Side-chain changes in a minibinder against a Clostridium helix-turn-helix protein

The target is a helix-turn-helix domain protein from Clostridium. Its site is a mostly helical surface that mixes hydrophobic and charged side chains.

Target sequence: MFKERLRSYRENELKLSTKREMAEKIGVSEQLYAMVERGDRLPSNDFLRKLVLYSNMPEEYWRYGIQSETDLIAKRKQFKSIENTTLELIDEGYITDINFSKDVEDLLITALKADIQHLLLRKNNKD

Starting minibinder, 69 residues: SEEEFKRLLKESKMSPEAKEYAKIYFDAQVAKIKAEKGLSKKEEEAAIQYIHPLAIILLRGVHKALVEQ

This is the structural model for those sequences.
Amino acid sequence: MFKERLRSYRENELKLSTKREMAEKIGVSEQLYAMVERGDRLPSNDFLRKLVLYSNMPEEYWRYGIQSETDLIAKRKQFKSIENTTLELIDEGYITDINFSKDVEDLLITALKADIQHLLLRKNNKD
Amino acid sequence: SEEEFKRLLKESKMSPEAKEYAKIYFDAQVAKIKAEKGLSKKEEEAAIQYIHPLAIILLRGVHKALVEQ
Repeated sequence: MFKERLRSYRENELKLSTKREMAEKIGVSEQLYAMVERGDRLPSNDFLRKLVLYSNMPEEYWRYGIQSETDLIAKRKQFKSIENTTLELIDEGYITDINFSKDVEDLLITALKADIQHLLLRKNNKD
Repeated sequence: SEEEFKRLLKESKMSPEAKEYAKIYFDAQVAKIKAEKGLSKKEEEAAIQYIHPLAIILLRGVHKALVEQ
């Protein structure tokens, strides 16, 4: 949850006891900050931009709790690389049936390898 | 295009993993083209330009898999 990540960052990373100090650091009003941290208001794009700039954490971390490629890999659905590439290849006319070019075949194998690496990393993380 | 592929490789918000897979694919295809006997320089250049949109598709597809749930 965004509000839980925000509170944890203020209390645990920055060790700031007051919401006022946090609001001053990111450049928003204390009232707005307090509403967002409580969950009474969703963060605006401007609020997120200021938070990203101050924290040096990407917007994906704040929106979705994704901090690293390892975390992204753990949350990624299976076989999405080959699905995404195949759909775009169809849309662009590179694939019209199963008799596609060698260059397209090599592309699909590369996308599959990315998906297999994802599965290998997931199995290692469970162990 | 070549220009778009180079721009995306420099794009800081694109995943390093996605960039790596796209570069591996692109370099492998270029190496195969350069190893092909009987191609004129013009034919070689045209073949390489054909690979750029494919590499872009791979780059976007791997990146999207990382950022979408």

All structures and effects on binding described here come from computer prediction, and none from laboratory measurement. Each design changes the binder and is compared with the best design so far, initially the starting one.

What does Y21H+L54W do, given that binder Tyr21 in helix 2 rests against target Thr110, Lys113 and Ala114, and binder Leu54 in helix 3 against target Tyr94, Asp103 and Leu107?

Result: The pair is predicted to be severely damaging, and the binder cannot be placed reliably. Tryptophan may crowd the interface or histidine cover too little, but their effects cannot be separated.

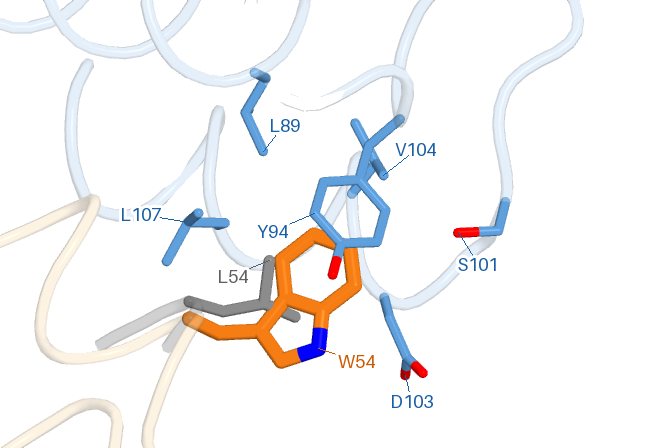
L54W near target Tyr94, Asp103 and Leu107, with the old side chain gray, the new one orange and target residues blue. Throughout, dashed lines are the polar contacts of just the one model drawn; a bond that most other predictions lack is treated as absent in the text.

How does L54A alone fare, shortening the same leucine beside target Tyr94, Asp103 and Leu107?

Result: This too is predicted to be highly damaging, with no dependable binding mode. Alanine probably leaves a hydrophobic space unfilled.

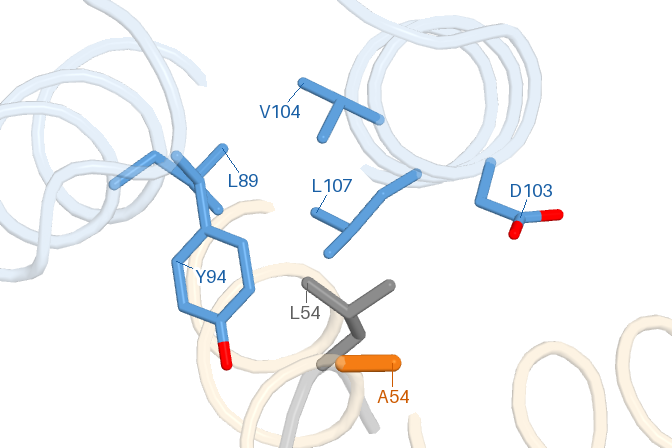
L54A, laid onto the earlier design's pose, near target Leu89, Tyr94 and Leu107.

Binder Tyr50 lies against target Tyr94 and Asp103, while the binder's terminal Gln69 grazes target Lys75 and Lys77. What follows from Y50F+Q69N?

Result: The combination is predicted to be advantageous and is carried forward. Both new residues keep the same neighbors. Elsewhere, binder Glu17 gains a salt bridge to target Arg76 and binder Tyr25 reaches target Thr110, while binder Gln29 leaves target Asp106. The benefit may be indirect, and neither change can claim it alone.

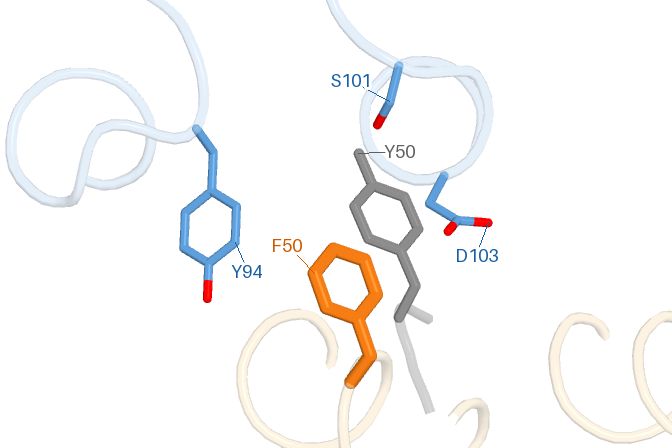
Y50F beside target Tyr94, Ser101 and Asp103.

What about K13N+R60Y, where the binder's loop residue Lys13 hardly meets target Val52 and its Arg60 forms a salt bridge with target Glu88?

Result: Predicted to be strongly damaging, these changes leave the binder's position uncertain. Loss of the charge pair is a plausible cause, though it is not isolated.

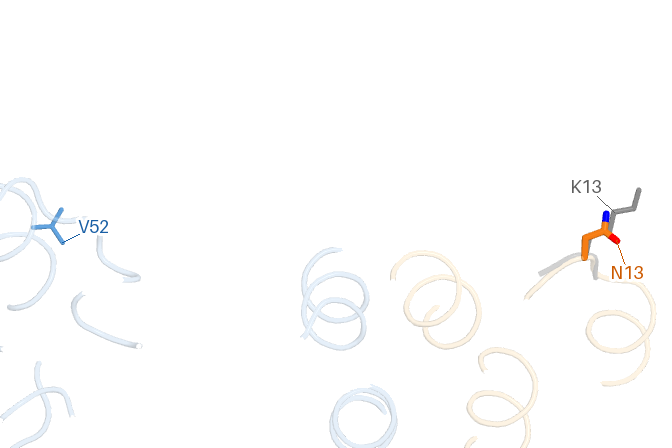
K13N with target Val52.

Binder Asn69 only brushes target Lys75 and Lys77. How does N69E compare?

Result: The change is predicted to be damaging. Glutamate settles against target Lys77 without forming a salt bridge, and the contacts do not explain the decline.

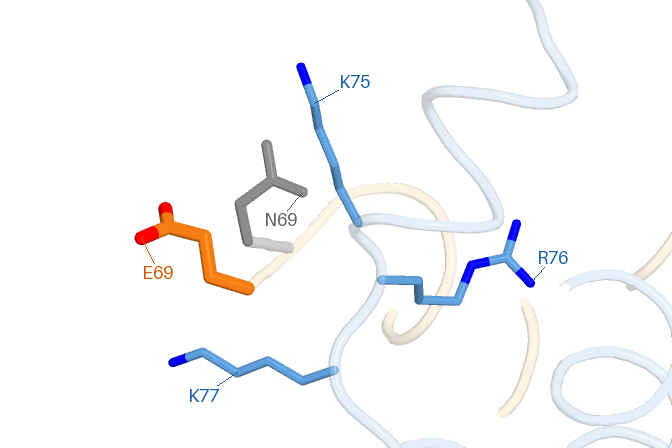
N69E near target Lys75, Arg76 and Lys77.

What happens with E17R+V62L, when binder Glu17 pairs with target Arg76 and binder Val62 sits against target Ala114?

Result: Together they are predicted to be damaging. The arginine instead forms a salt bridge with target Glu69 and a hydrogen bond with target Gln117, and the leucine meets target Ser81. Binder Tyr21 and Tyr25 lose some packing, suggesting a less snug fit for helix 2.

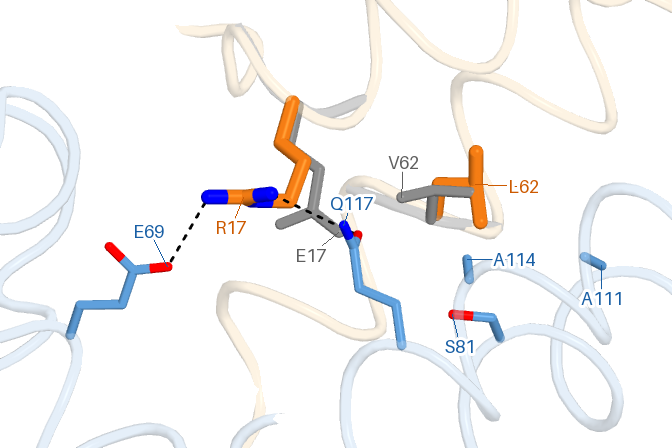
E17R+V62L, with the old binder laid onto the new pose, near target Glu69, Ser81, Ala114 and Gln117.

Binder Tyr25 hydrogen-bonds to the backbone of target Asp103 and covers target Asp106, Leu107 and Thr110. What is the effect of Y25L?

Result: Leucine is predicted to be very damaging, and no trustworthy complex emerges. It lacks both the broad ring and the hydroxyl, either of which may help anchor helix 2.

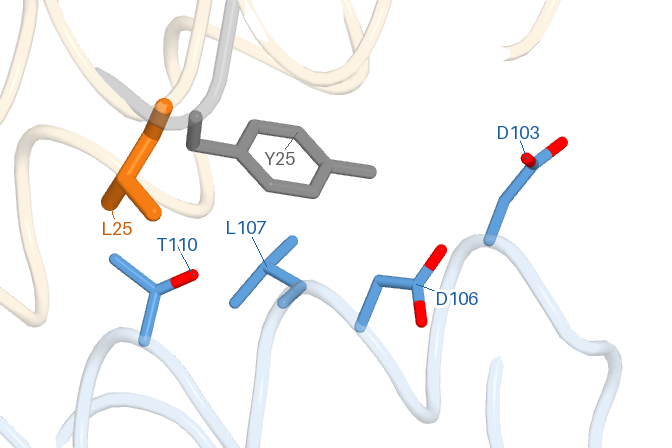
Y25L, laid onto the earlier design's pose, by target Asp103, Asp106, Leu107 and Thr110.

How does S15G+L54S fare, with binder Ser15 in a loop lacking steady target contact and binder Leu54 against target Tyr94 and Leu107?

Result: The pair is predicted to be severely damaging, with no reliable placement. Small, polar serine probably suits this hydrophobic patch poorly, although glycine may also loosen the loop.

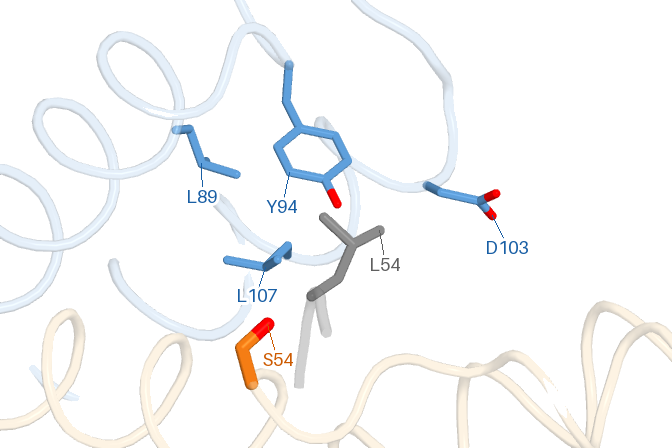
L54S, laid onto the earlier design's pose, near target Leu89, Tyr94 and Leu107.

Binder Phe50 touches target Tyr94 and Asp103, and binder Arg60 pairs with target Glu88. What does F50Y+R60Y do?

Result: This is predicted to be strongly damaging. Binder Tyr50 keeps the same partners, but Tyr60 makes no lasting contact, and the salt bridge to target Arg76 also disappears. Both designs containing R60Y fall sharply, which suggests that arginine's charge matters.

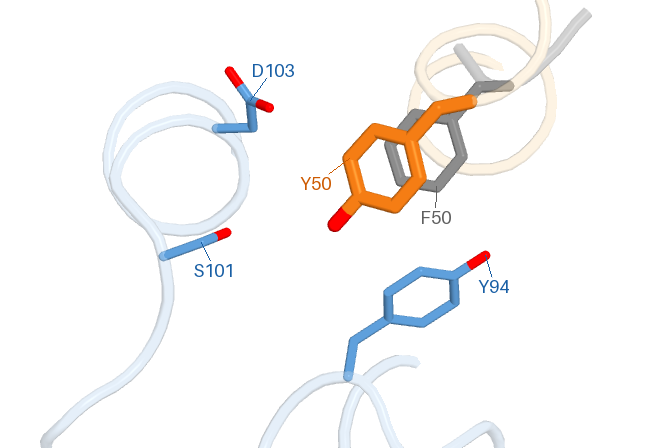
F50Y beside target Tyr94, Ser101 and Asp103.

What comes of L66I, near the end of helix 3, where binder Leu66 leans on target Arg76?

Result: Isoleucine is predicted to be advantageous and joins the best design so far. It only skims target Arg76, while binder Gln29 regains packing against target Asp106. These small shifts offer no clear explanation.

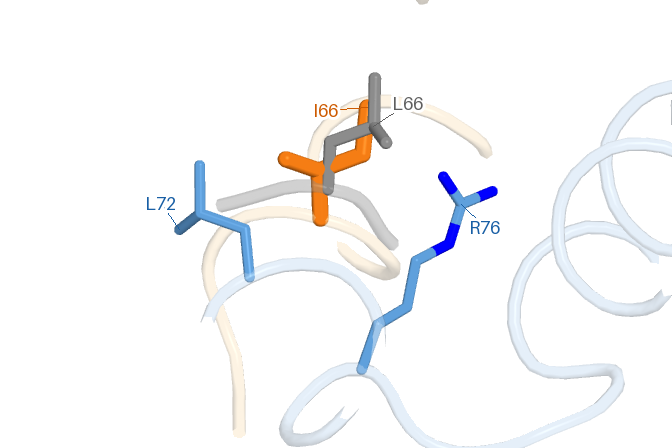
L66I near target Leu72 and Arg76.

Binder Ile57 nestles among target Thr85, Glu88, Leu89 and Tyr94, while binder Ile66 skims target Arg76. How does I57L+I66M compare?

Result: The changes are predicted to be highly damaging. Methionine rests against target Arg76, but leucine trades target Thr85 and Leu89 for Glu92, and binder Arg60 loses its salt bridge. Isoleucine's branching may fit this hollow better, though methionine could share the blame.

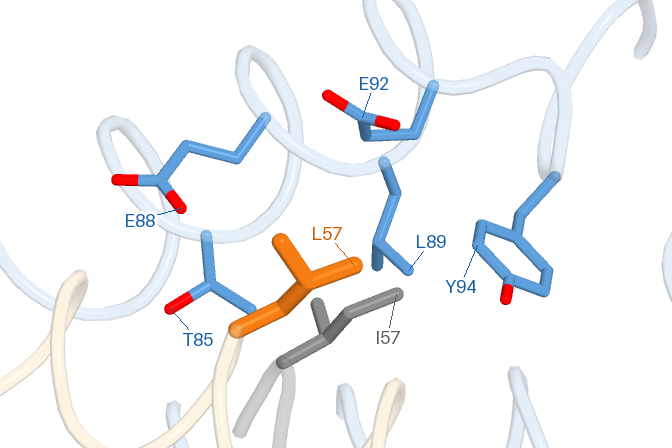
I57L among target Thr85, Glu88, Leu89, Glu92 and Tyr94.

In the best design so far, binder Phe50 has no steady target contact and binder Pro53 just reaches target Tyr94. What does F50R+P53K bring?

Result: The pair is predicted to be advantageous, and both changes are kept. Arginine lies along target Tyr94, hydrogen-bonds to target Ser101 and forms a salt bridge with target Asp103, while lysine stays marginal. Charge pairing probably helps, but replacing proline may also steady helix 3.

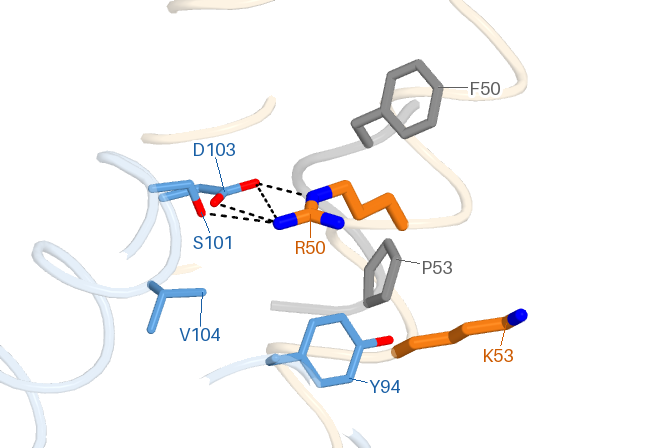
F50R+P53K near target Tyr94, Ser101 and Asp103.

What about Q29N+K53N, where binder Gln29 touches target Asp103 and hydrogen-bonds to target Asp106, and binder Lys53 grazes target Tyr94?

Result: These changes are predicted to be tolerated, with no clear gain, and are not kept. Both asparagines make only glancing contact, so the glutamine's hydrogen bond seems dispensable.

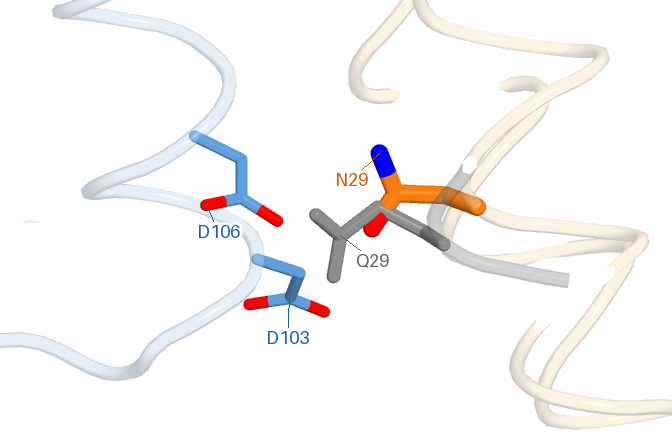
Q29N near target Asp103 and Asp106.

Binder Glu17 still pairs with target Arg76, and binder Val62 meets target Ala114. How does E17M+V62H fare?

Result: It is predicted to be very damaging. Methionine gives up the salt bridge and merely brushes target Gln117, while histidine keeps target Ala114 and hydrogen-bonds to target Ser81. As with E17R+V62L, the lost acid, the added bulk at position 62, or both may be responsible.

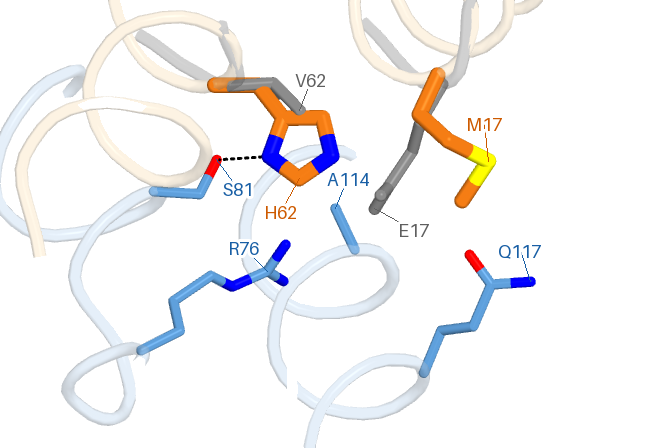
E17M+V62H with target Arg76, Ser81, Ala114 and Gln117.

What follows from I51K+L54Y, with binder Ile51 against target Asp103 and binder Leu54 against target Tyr94, Asp103 and Leu107?

Result: The combination is predicted to be damaging. Lysine forms a salt bridge with target Asp103 and tyrosine additionally reaches target Leu89, yet binder Tyr25 and Arg50 lose their hydrogen bonds to the target's Asp103 backbone and Ser101. The new side chains may displace useful neighbors.

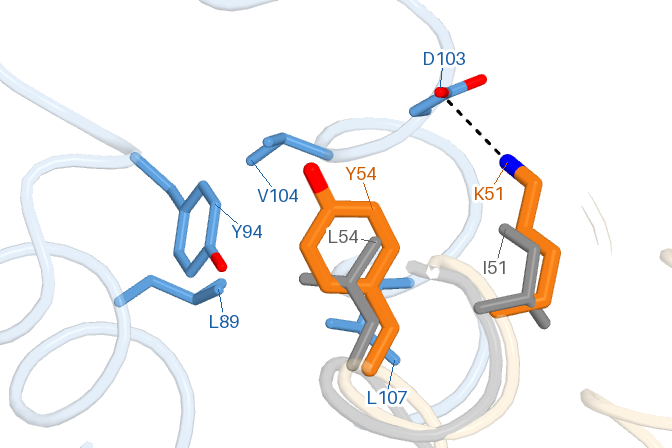
I51K+L54Y near target Leu89, Tyr94, Asp103 and Leu107.

Binder Gly61 hydrogen-bonds through its backbone to target Asn84. What does G61A do?

Result: Alanine is predicted to be tolerated, leaving binding about level, and is not adopted. It keeps the bond and fits against target Asn84 and Thr85, while binder Val62 loses target Ala114, perhaps an even trade.

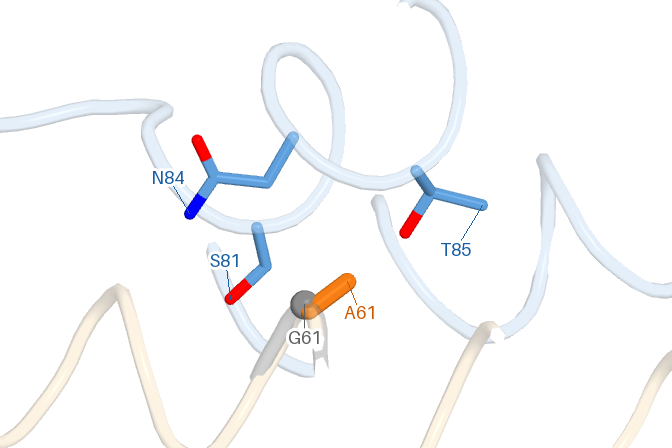
G61A beside target Ser81, Asn84 and Thr85.

Binder Tyr25 bonds to the backbone of target Asp103 and covers target Asp106 and Leu107, while binder Arg50 engages target Tyr94, Ser101 and Asp103. How does Y25W+R50Y compare?

Result: The pair is predicted to be damaging. Tryptophan hydrogen-bonds to target Asp106 instead, and binder Lys32 loses its salt bridge to that residue. Tyrosine touches target Tyr94 and Asp103 without arginine's polar bonds. Poorer pairing with the two aspartates is a likely cause.

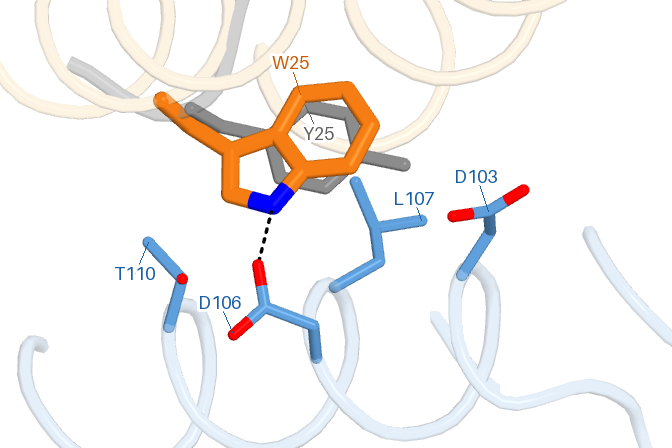
Y25W near target Asp103, Asp106, Leu107 and Thr110.

The best design overall carries Y50R+P53K+L66I+Q69N relative to the start. Its predicted binding is far better, and its interface is modelled with confidence.

Final sequence: SEEEFKRLLKESKMSPEAKEYAKIYFDAQVAKIKAEKGLSKKEEEAAIQRIHKLAIILLRGVHKAIVEN

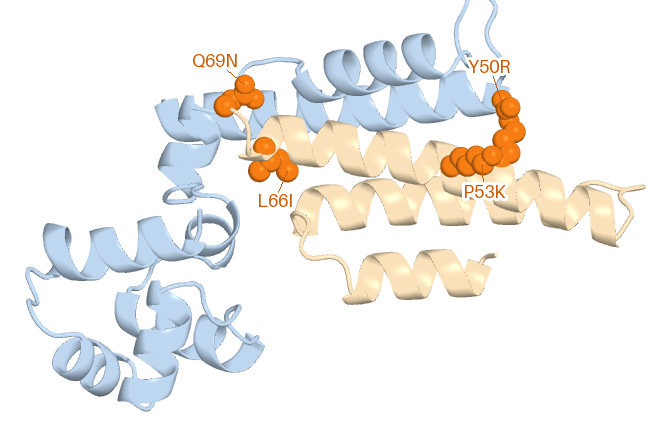
The whole final complex, with the target pale blue, the binder pale orange and side chains that differ from the start as orange spheres.

For this target, the predictions favor a hydrophobic core on binder helix 3: Leu54 against target Tyr94 and Leu107, Ile57 against target Leu89, and the untested Leu58 against target Leu107 and Ala111. Binder helix 2 adds aromatic cover through Tyr25, which also bonds to the target backbone, and Tyr21.

Around that core they favor complementary charges, with binder Glu17, Lys32, Arg50 and Arg60 facing target Arg76, Asp106, Asp103 and Glu88, respectively, although this rests on contacts and combined changes. Isoleucine is preferred to leucine at binder position 66, while positions 29, 53 and 61 allow some variation.

The predictions argue against alanine at binder position 54, leucine at 25 and glutamate at 69. Less directly, they disfavor serine or large rings at 54, leucine at 57, extra bulk at 62, and giving up the surrounding salt bridges for additional packing.